# Swapping residues in a minibinder against a Microbacteriaceae protein

The target was a pyridoxamine 5'-phosphate oxidase N-terminal domain-containing protein from Microbacteriaceae.

Target sequence: MSASPPAPSPEPPAPFDFDPANPVHARALARLGTEEVAWLGTIDRHGFPHAVPVWFLWEGDTIQVLVQPGSVKTRNVRRDPKVLVHFETDAEGEDVTVFQGLAELSEESAAEWIERLREPYLAKYRAGLERLGWSLDRMTGDYSTVLRVRPTKLIGW

Starting binder: GRRELREAAEELLRLNSAEELRRFVVRFQDEYEDDPDVVDELMDALYGEDDDNDFGEPNVDLDDPAERRERLERAARFLRRLARRR

Computed backbone of the complex, before any changes:
């Protein structure tokens, strides 16, 4: 008795490999560290693109975003992990950084996440939280889920 | 079924923390993944129909105990109505 082995499953795209010697890659890495706001693009339940601005940290080779557990962007990612993350250009449409990536919802709650990332988060967003009049507890209590994006492709110039 | 939805509605009304709400929401989305209309309506009742960003006023302020209670009660009413139809 012999049966053909099942066809192998398609493999996910590999993580994007940044080359620090490439100026476009180096710029993208710098922006991941310094940009406060990114646009997160997701695919809604009807297959249309959906995009909202988000705060984020670049940590552990992923873009990490605090989200509400049941928000539209969160539901979209649970349904389809393909996402887009990009920054603003300059006024001439230059200084372009666009990531395609795969998103997942972390097993780690925002409360657990912030215990280990408090310092880098506040270094980046203390002023923003003060402008909003939000405590860190309010941020992680409402935006209590962590969405992680693994970049797979960079489009930049 | 109707008993499961009634039990979920009663659980919602007893939630007392953001972590309890997160756990409820994650579990509900997993348990009802085959019924996306129910999931979407419940999440809209809890979090609002529109997405927001995390640096502006949210559609729903779940840090405010009064608004959180209102949202939990709205969501529970939805689940109870749905349980009666099933």
């Amino acid at each position: 008795m012999s049966a053909s082995p099942p066809a192998p499953s398609p493999e996910p795209p590999a993580p994007f490999d940044f080359d620090p010697a490439n100026p476009v890659h180096a710029r993208a890495l710098a922006r991941l560290g310094t940009e406060e706001v990114a646009w997160l693009g997701t695919i809604d339940r009807h297959g249309f693109p959906h995009a909202v601005p988000v705060w984020f940290l670049w940590e552990g080779d992923t873009i990490q975003v605090l989200v509400q557990p049941g928000s539209v962007k969160t539901r979209n990612v649970r349904r389809d992990p393909k996402v887009l993350v990009h920054f603003e250009t300059d006024a001439e449409g230059e200084d372009v950084t666009v990531f395609q990536g795969l998103a997942e919802l972390s097993e780690e709650s925002a409360a657990e996440w912030i215990e280990r990332l408090r310092e880098p988060y506040l270094a980046k967003y203390r002023a923003g939280l003060e402008r909003l009049g939000w405590s860190l507890d309010r941020m992680t209590g409402d935006y209590s889920t962590v969405l992680r994006v693994r970049p797979t492709k960079l489009i930049g110039w | 079924g109707r008993r499961e939805l009634r039990e979920a509605a009663e659980e919602l009304l007893r939630l007392n923390s953001a972590e309890e709400l997160r756990r409820f929401v994650v579990r509900f989305q997993d348990e009802y993944e085959d019924d996306p209309d129910v999931v979407d309506e419940l999440m809209d009742a809890l979090y609002g129909e529109d997405d927001d960003n995390d640096f502006g006023e949210p559609n729903v302020d779940l840090d405010d105990p009064a608004e959180r209670r209102e949202r939990l009660e709205r969501a529970a009413r939805f689940l109870r109505r749905l349980a009666r139809r099933r």

Every complex here was modelled, so structures and binding outcomes alike are predictions, not measurements.

## Round 1

The first swaps were p.Asp40Thr and p.Tyr47Ile. In the binder's third helix, Asp40 had formed salt bridges with target Arg45 and Arg75, while Tyr47 lay against target Gln68, Pro69 and Gly70. Predicted binding afterwards was far weaker. No reliable complex emerged, perhaps because a charge and a broad ring disappeared together.

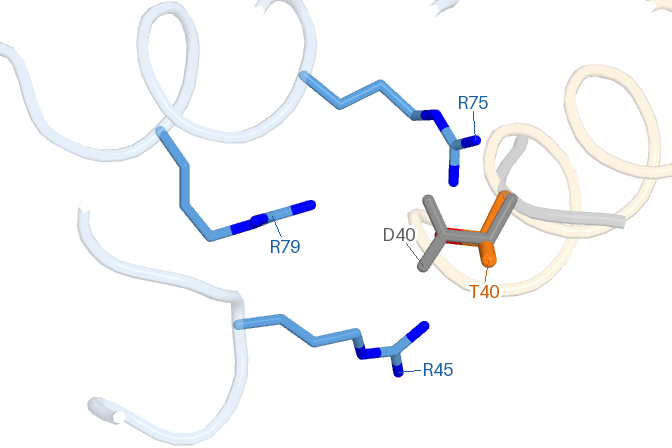
Position 40 in p.Asp40Thr, overlaid on the parent's pose, with the old side chain gray, the new orange, and target Arg45, Arg75 and Arg79 blue. These views use one predicted model apiece and draw its polar contacts as dashes; only those that persist from model to model count as bonds in the text.

## Round 2

The swaps p.Arg6Glu and p.Leu42Val altered helical residues without steady target contacts. Predicted binding improved, and this variant became the parent sequence. Neither new residue engaged the target, but binder Asp63 gained a salt bridge to target Arg138, suggesting an indirect effect.

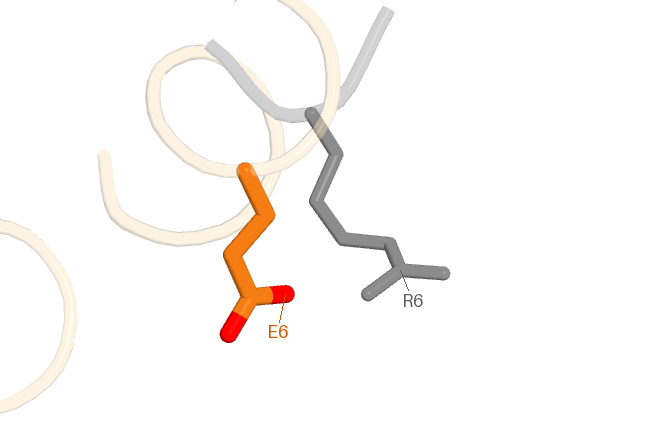
The p.Arg6Glu site, with no target residue nearby.

## Round 3

Next came p.Ala18Glu and p.Asp51Asn. Ala18 had touched target Gly141; Asp51, in the binder's loop, had contacted target His50, Val52 and Ser71 through Lys73. The pair was a predicted setback. Glu18 still touched Gly141, but neutral Asn51 lost the salt bridge to Lys73 and much packing, a plausible cause.

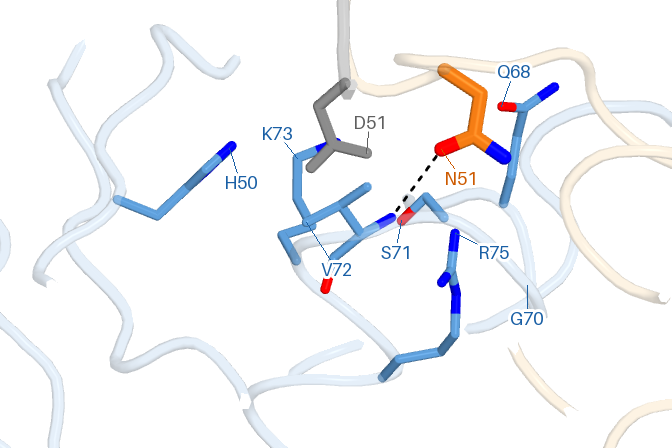
The p.Asp51Asn site among target His50, Ser71, Val72 and Lys73.

## Round 4

The swaps p.Tyr47Ser and p.Glu49Tyr replaced the ring against target Gln68 through Gly70 and a loop residue grazing target Val72. The parent sequence was the better predicted binder by far. The variant found no convincing placement; serine may be too small to cover that surface.

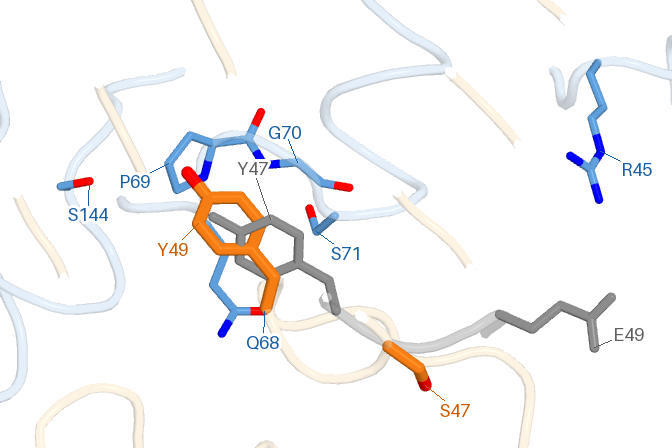
The p.Tyr47Ser and p.Glu49Tyr sites, overlaid on the parent's pose near target Gln68, Pro69 and Gly70.

## Round 5

This round combined p.Arg22Ile, p.Asp44Gln, p.Asp54Asn and p.Gly56Pro. Arg22 had rested on target Pro69 and Ser144, Asp44 had paired with target Arg45 and Arg75, and the two loop residues made only glancing contacts. The swaps left a weaker predicted binder. Ile22 kept its packing and Pro56 gained some on target Trp55 and Leu132, but Asn54 drifted away and Gln44 lost both salt bridges, which may have outweighed the gain.

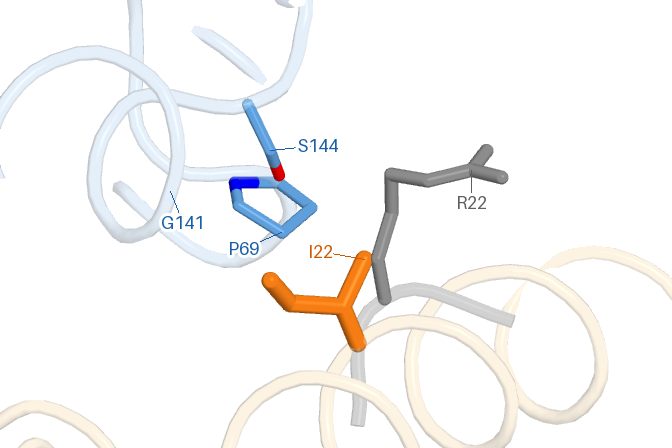
The p.Arg22Ile site near target Pro69, Gly141 and Ser144.

## Round 6

The swaps were p.Asp40Gln and p.Pro58Thr. Asp40 had paired with target Arg45, Arg75 and Arg79, and Pro58 had leaned on target Trp134. The variant was predicted to hold on far more loosely than the parent sequence. Its placement was unresolved, plausibly because glutamine cannot offset the arginines' charge.

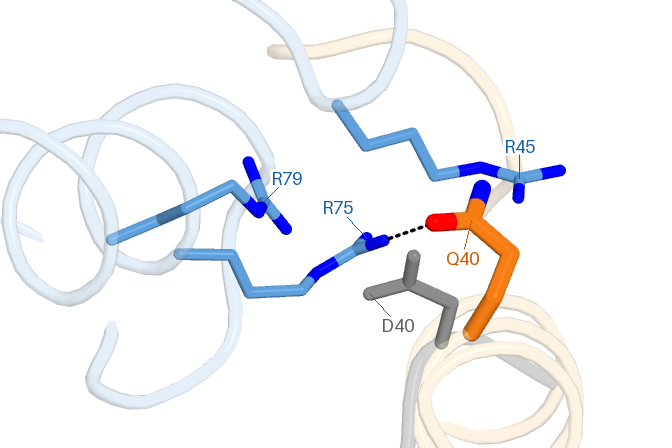
The p.Asp40Gln site beside target Arg45, Arg75 and Arg79.

## Round 7

Alone, p.Met43Gly removed a third-helix side chain lying against target Gly70 and Arg75. Predicted binding was stronger, making this the parent sequence. Gly43 scarcely reached either residue, while binder Arg22 gained a salt bridge to target Asp142 and a hydrogen bond to the target's Gly141 backbone. Removing bulk may have let the binder settle differently, although two salt bridges elsewhere were lost.

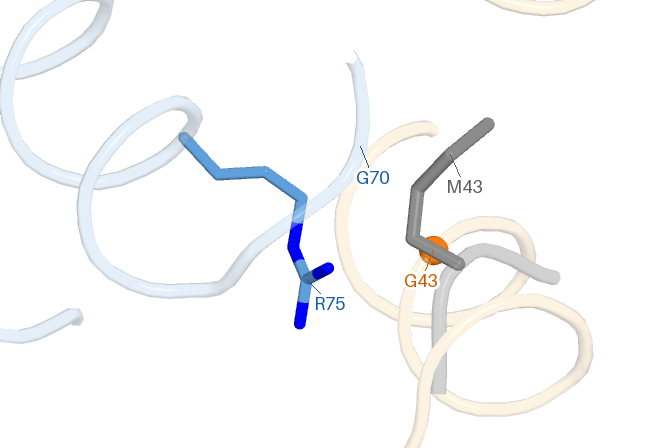
The p.Met43Gly site beside target Gly70 and Arg75.

## Round 8

The single swap p.Val25Ala shortened a second-helix residue resting on target Pro69. Predicted binding deteriorated. Ala25 made no steady contact, suggesting that valine's extra methyl groups supplied useful nonpolar packing against the proline ring.

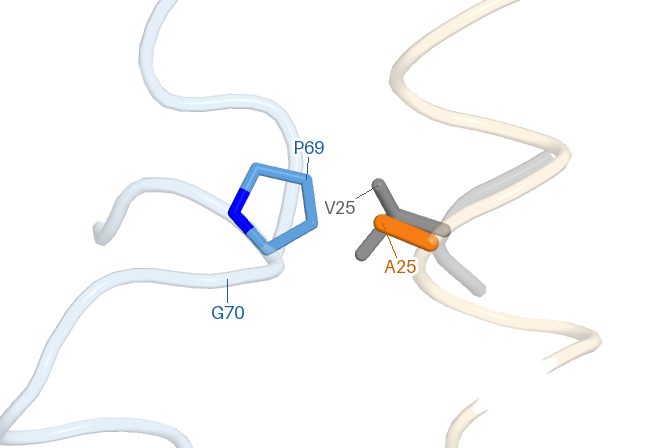
The p.Val25Ala site near target Pro69 and Gly70.

## Round 9

The swaps p.Tyr32Phe, p.Asp37Gly, p.Arg81Glu and p.Leu82Val changed helical residues that lacked steady target contacts in the parent sequence. Together they were a predicted improvement and were carried forward. The replacements also stayed off the target, but the backbones of binder Asp40 and Gly48 gained hydrogen bonds to target Arg75. No single swap could be credited.

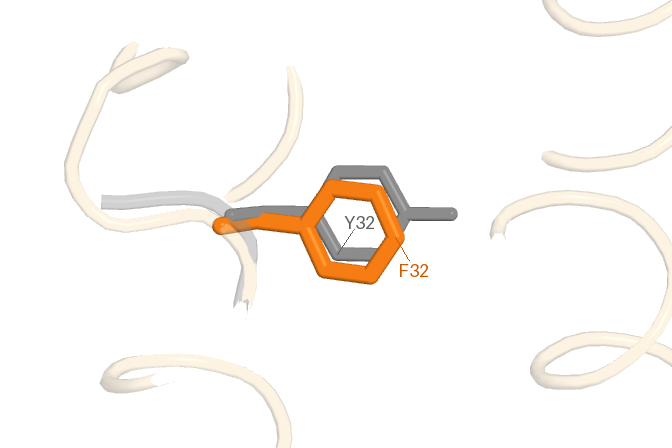
The p.Tyr32Phe site, with no target residue nearby.

## Round 10

Here p.Asp30His, p.Asp40Gln, p.Asp44Asn and p.Gly48Met came together. Asp30 had paired with target Arg78, Asp40 with Arg75 and Arg79, and Asp44 with Arg45 and Arg75; Gly48's backbone also bonded to Arg75. The parent sequence was much the better predicted binder. No dependable complex formed, probably reflecting the loss of acids facing these arginines.

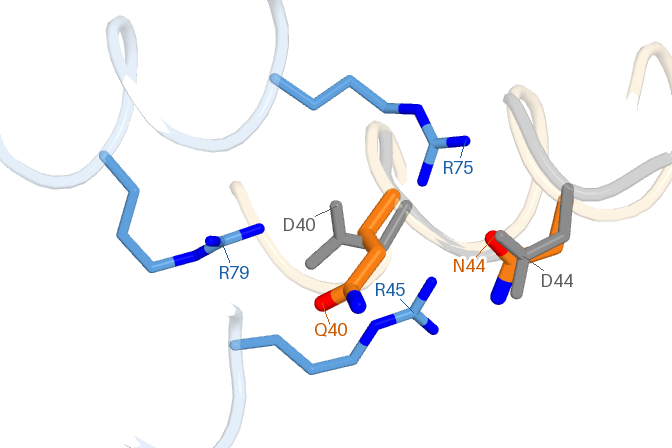
The p.Asp40Gln and p.Asp44Asn sites, overlaid on the parent's pose near target Arg45, Arg75 and Arg79.

## Round 11

The loop received p.Phe55Arg and p.Asp63Gln. Phe55 had covered target Pro53, Val54 and Trp55, while Asp63 sat near the like-charged target Asp142. The swaps gave a weaker predicted binder. Gln63 hydrogen-bonded to Asp142, but binder Arg22 lost its salt bridge there, and Arg55 only brushed the target. Arginine probably suited that nonpolar patch poorly.

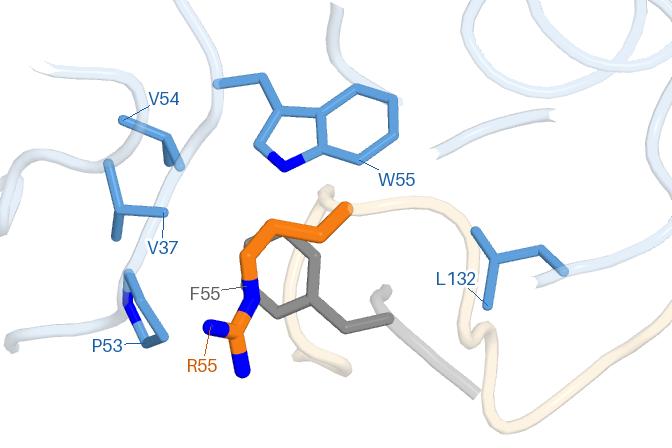
The p.Phe55Arg site near target Pro53, Val54 and Trp55.

## Round 12

The swaps were p.Glu41Tyr and p.Asp44Leu. Glu41 had grazed target Arg45, and Asp44 had bridged target Arg45 and Arg75. The predicted grip was far looser than the parent's. The variant had no trustworthy placement, perhaps because neither replacement can form a salt bridge.

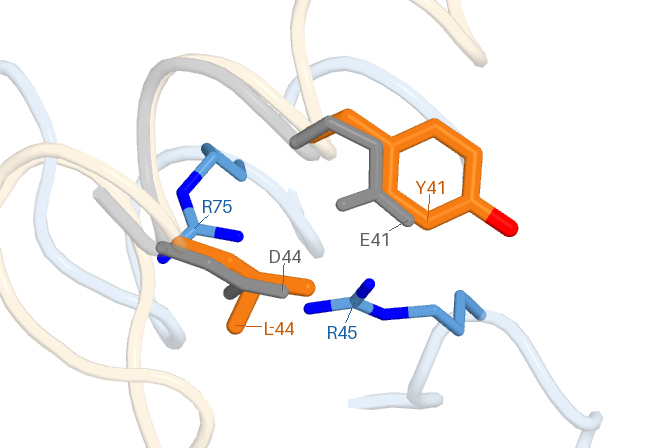
The p.Asp44Leu and p.Glu41Tyr sites, overlaid on the parent's pose near target Arg45 and Arg75.

## Round 13

This round joined p.Gln29Met, p.Glu33Gln, p.Asp40Glu and p.Tyr47Lys. Gln29 had hydrogen-bonded to target Pro69 and Arg78, Glu33 had skimmed Arg78, Asp40 had paired with target Arg75 and Arg79, and Tyr47 had covered target Gln68 and Gly70. Predicted binding was far weaker, with no credible complex. Keeping an acid at position 40 was not enough, though any of the swaps could have been responsible.

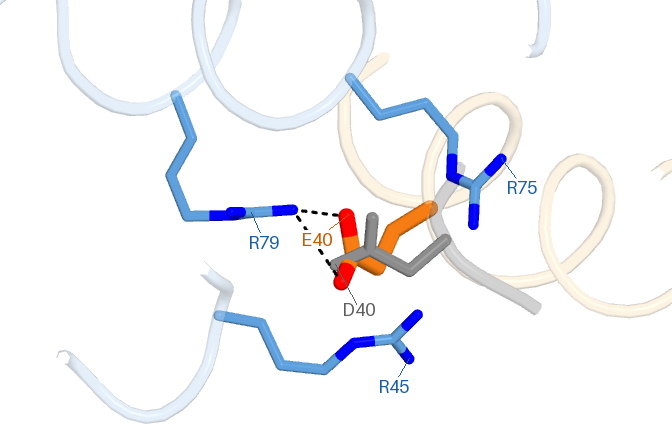
The p.Asp40Glu site beside target Arg45, Arg75 and Arg79.

## Round 14

The lone swap p.Leu62Phe enlarged a loop residue without steady target contacts. Predicted binding declined. Phe62 remained unengaged, yet binder Arg22 exchanged its bonds to target Gly141 and Asp142 for packing on target Ser109 and Ser144, hinting at an indirect shift.

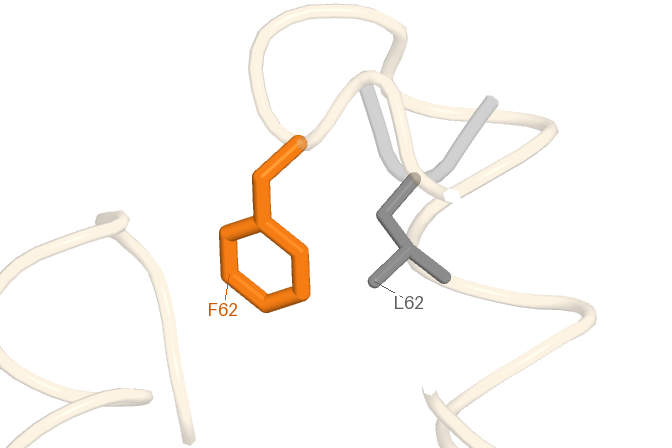
The p.Leu62Phe site, with no target residue nearby.

## Round 15

Next were p.Tyr47Trp and p.Asn53Leu. Tyr47 had covered target Gln68 and Gly70, and Asn53 had brushed target Tyr143. The pair was a large predicted setback. Trp47 kept the same partners and Leu53 gained contacts with target Pro53 and Tyr143, while binder Asp54 lost its hydrogen bond to Tyr143. These changes hardly explained so large a drop.

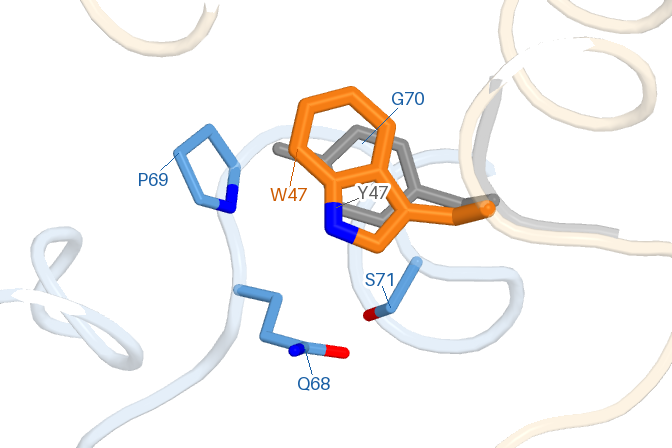
The p.Tyr47Trp site beside target Gln68, Pro69 and Gly70.

## Round 16

The swaps p.Gln29Glu and p.Tyr47Leu replaced a hydrogen-bond donor to the target's Pro69 backbone and the ring on target Gln68 and Gly70. The parent sequence was the better predicted binder. Leu47 kept its partners, but Glu29, lacking an amide to donate, lost the Pro69 bond. Backbone bonds to target Arg75 and binder Asp54's salt bridge to target Lys73 also vanished, and all may have contributed.

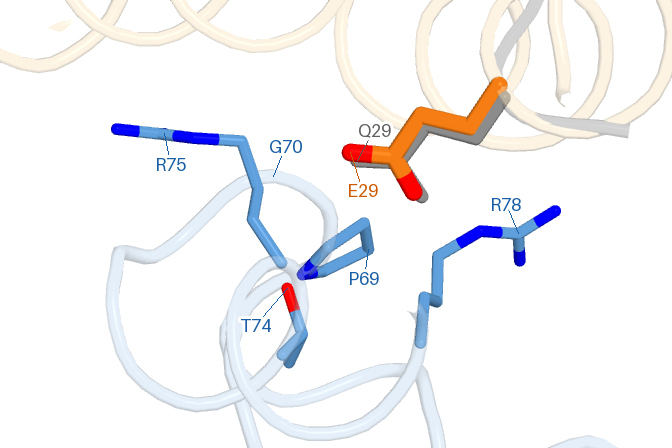
The p.Gln29Glu site near target Pro69, Arg75 and Arg78.

## Round 17

With p.Asp40Gly and p.Asp44Phe, both aspartates facing target Arg45, Arg75 and Arg79 changed. The swaps left a far weaker predicted binder. No reliable complex emerged, presumably because neither position could now balance the arginines.

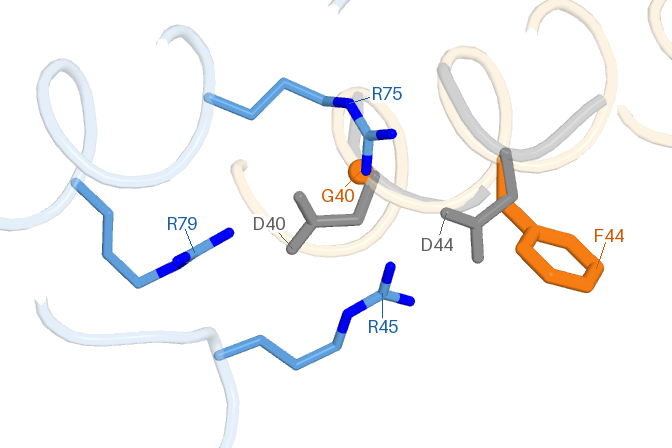
The p.Asp40Gly and p.Asp44Phe sites, overlaid on the parent's pose near target Arg45, Arg75 and Arg79.

## Round 18

The swaps p.Asp40Arg and p.Glu41Met replaced the partner of target Arg75 and Arg79 and its neighbor grazing target Arg45. The variant was predicted to hold on far more loosely than the parent sequence. Its placement was uncertain; an arginine facing arginines would likely be repelled.

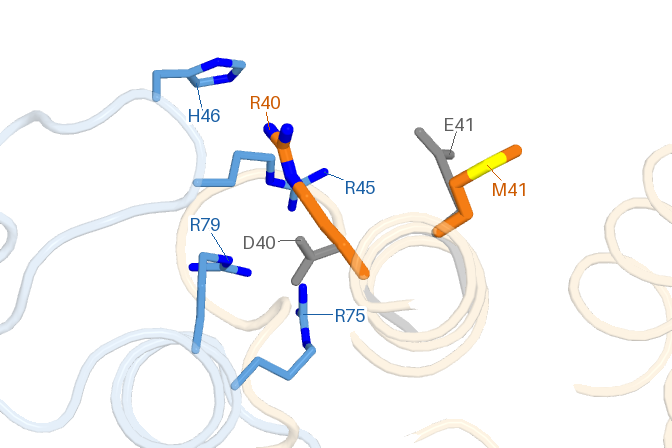
The p.Asp40Arg and p.Glu41Met sites, overlaid on the parent's pose near target Arg45, Arg75 and Arg79.

## What the predictions favor

The best design came from round 9, carrying p.Arg6Glu, p.Tyr32Phe, p.Asp37Gly, p.Leu42Val, p.Met43Gly, p.Arg81Glu and p.Leu82Val. Its interface was confidently modelled, and its predicted binding far exceeded the starting binder's.

Final binder: GRRELEEAAEELLRLNSAEELRRFVVRFQDEFEDDPGVVDEVGDALYGEDDDNDFGEPNVDLDDPAERRERLERAARFLREVARRR

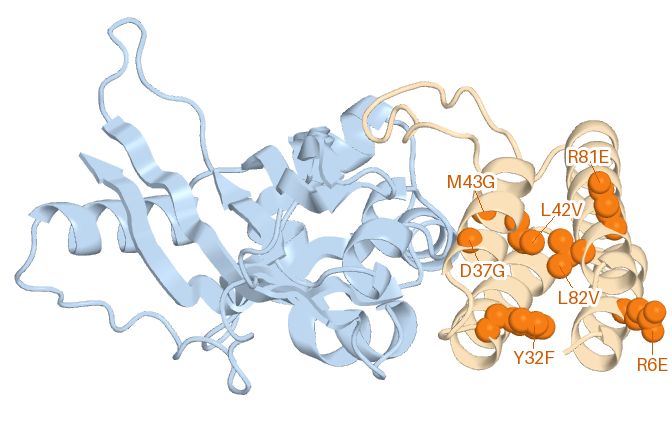
The final complex, with the target pale blue, the binder pale orange and changed side chains as orange spheres.

The predictions favor acids facing this target's positive residues: binder Asp40 and Asp44 at target Arg45, Arg75 and Arg79, Asp30 at Arg78, and Asp51 and Asp54 at Lys73. Binder Arg22 supplied the opposite charge for target Asp142.

They also favor nonpolar packing from binder Val25 and Val26 on target Pro69, and from Phe55 on target Pro53 through Trp55. Along the target's Gln68 to Gly70 loop, the preferred binder residues were tyrosine at 47, a hydrogen-bond donor at 29, and glycine rather than methionine at 43.

The models argue against neutralizing or reversing the interface acids, shrinking Val25, or replacing Tyr47 or Phe55. Apart from Val25, those positions changed only alongside others, so their individual importance remains an inference. Even swaps away from the interface shifted predicted binding in both directions, so no position should be assumed harmless to change.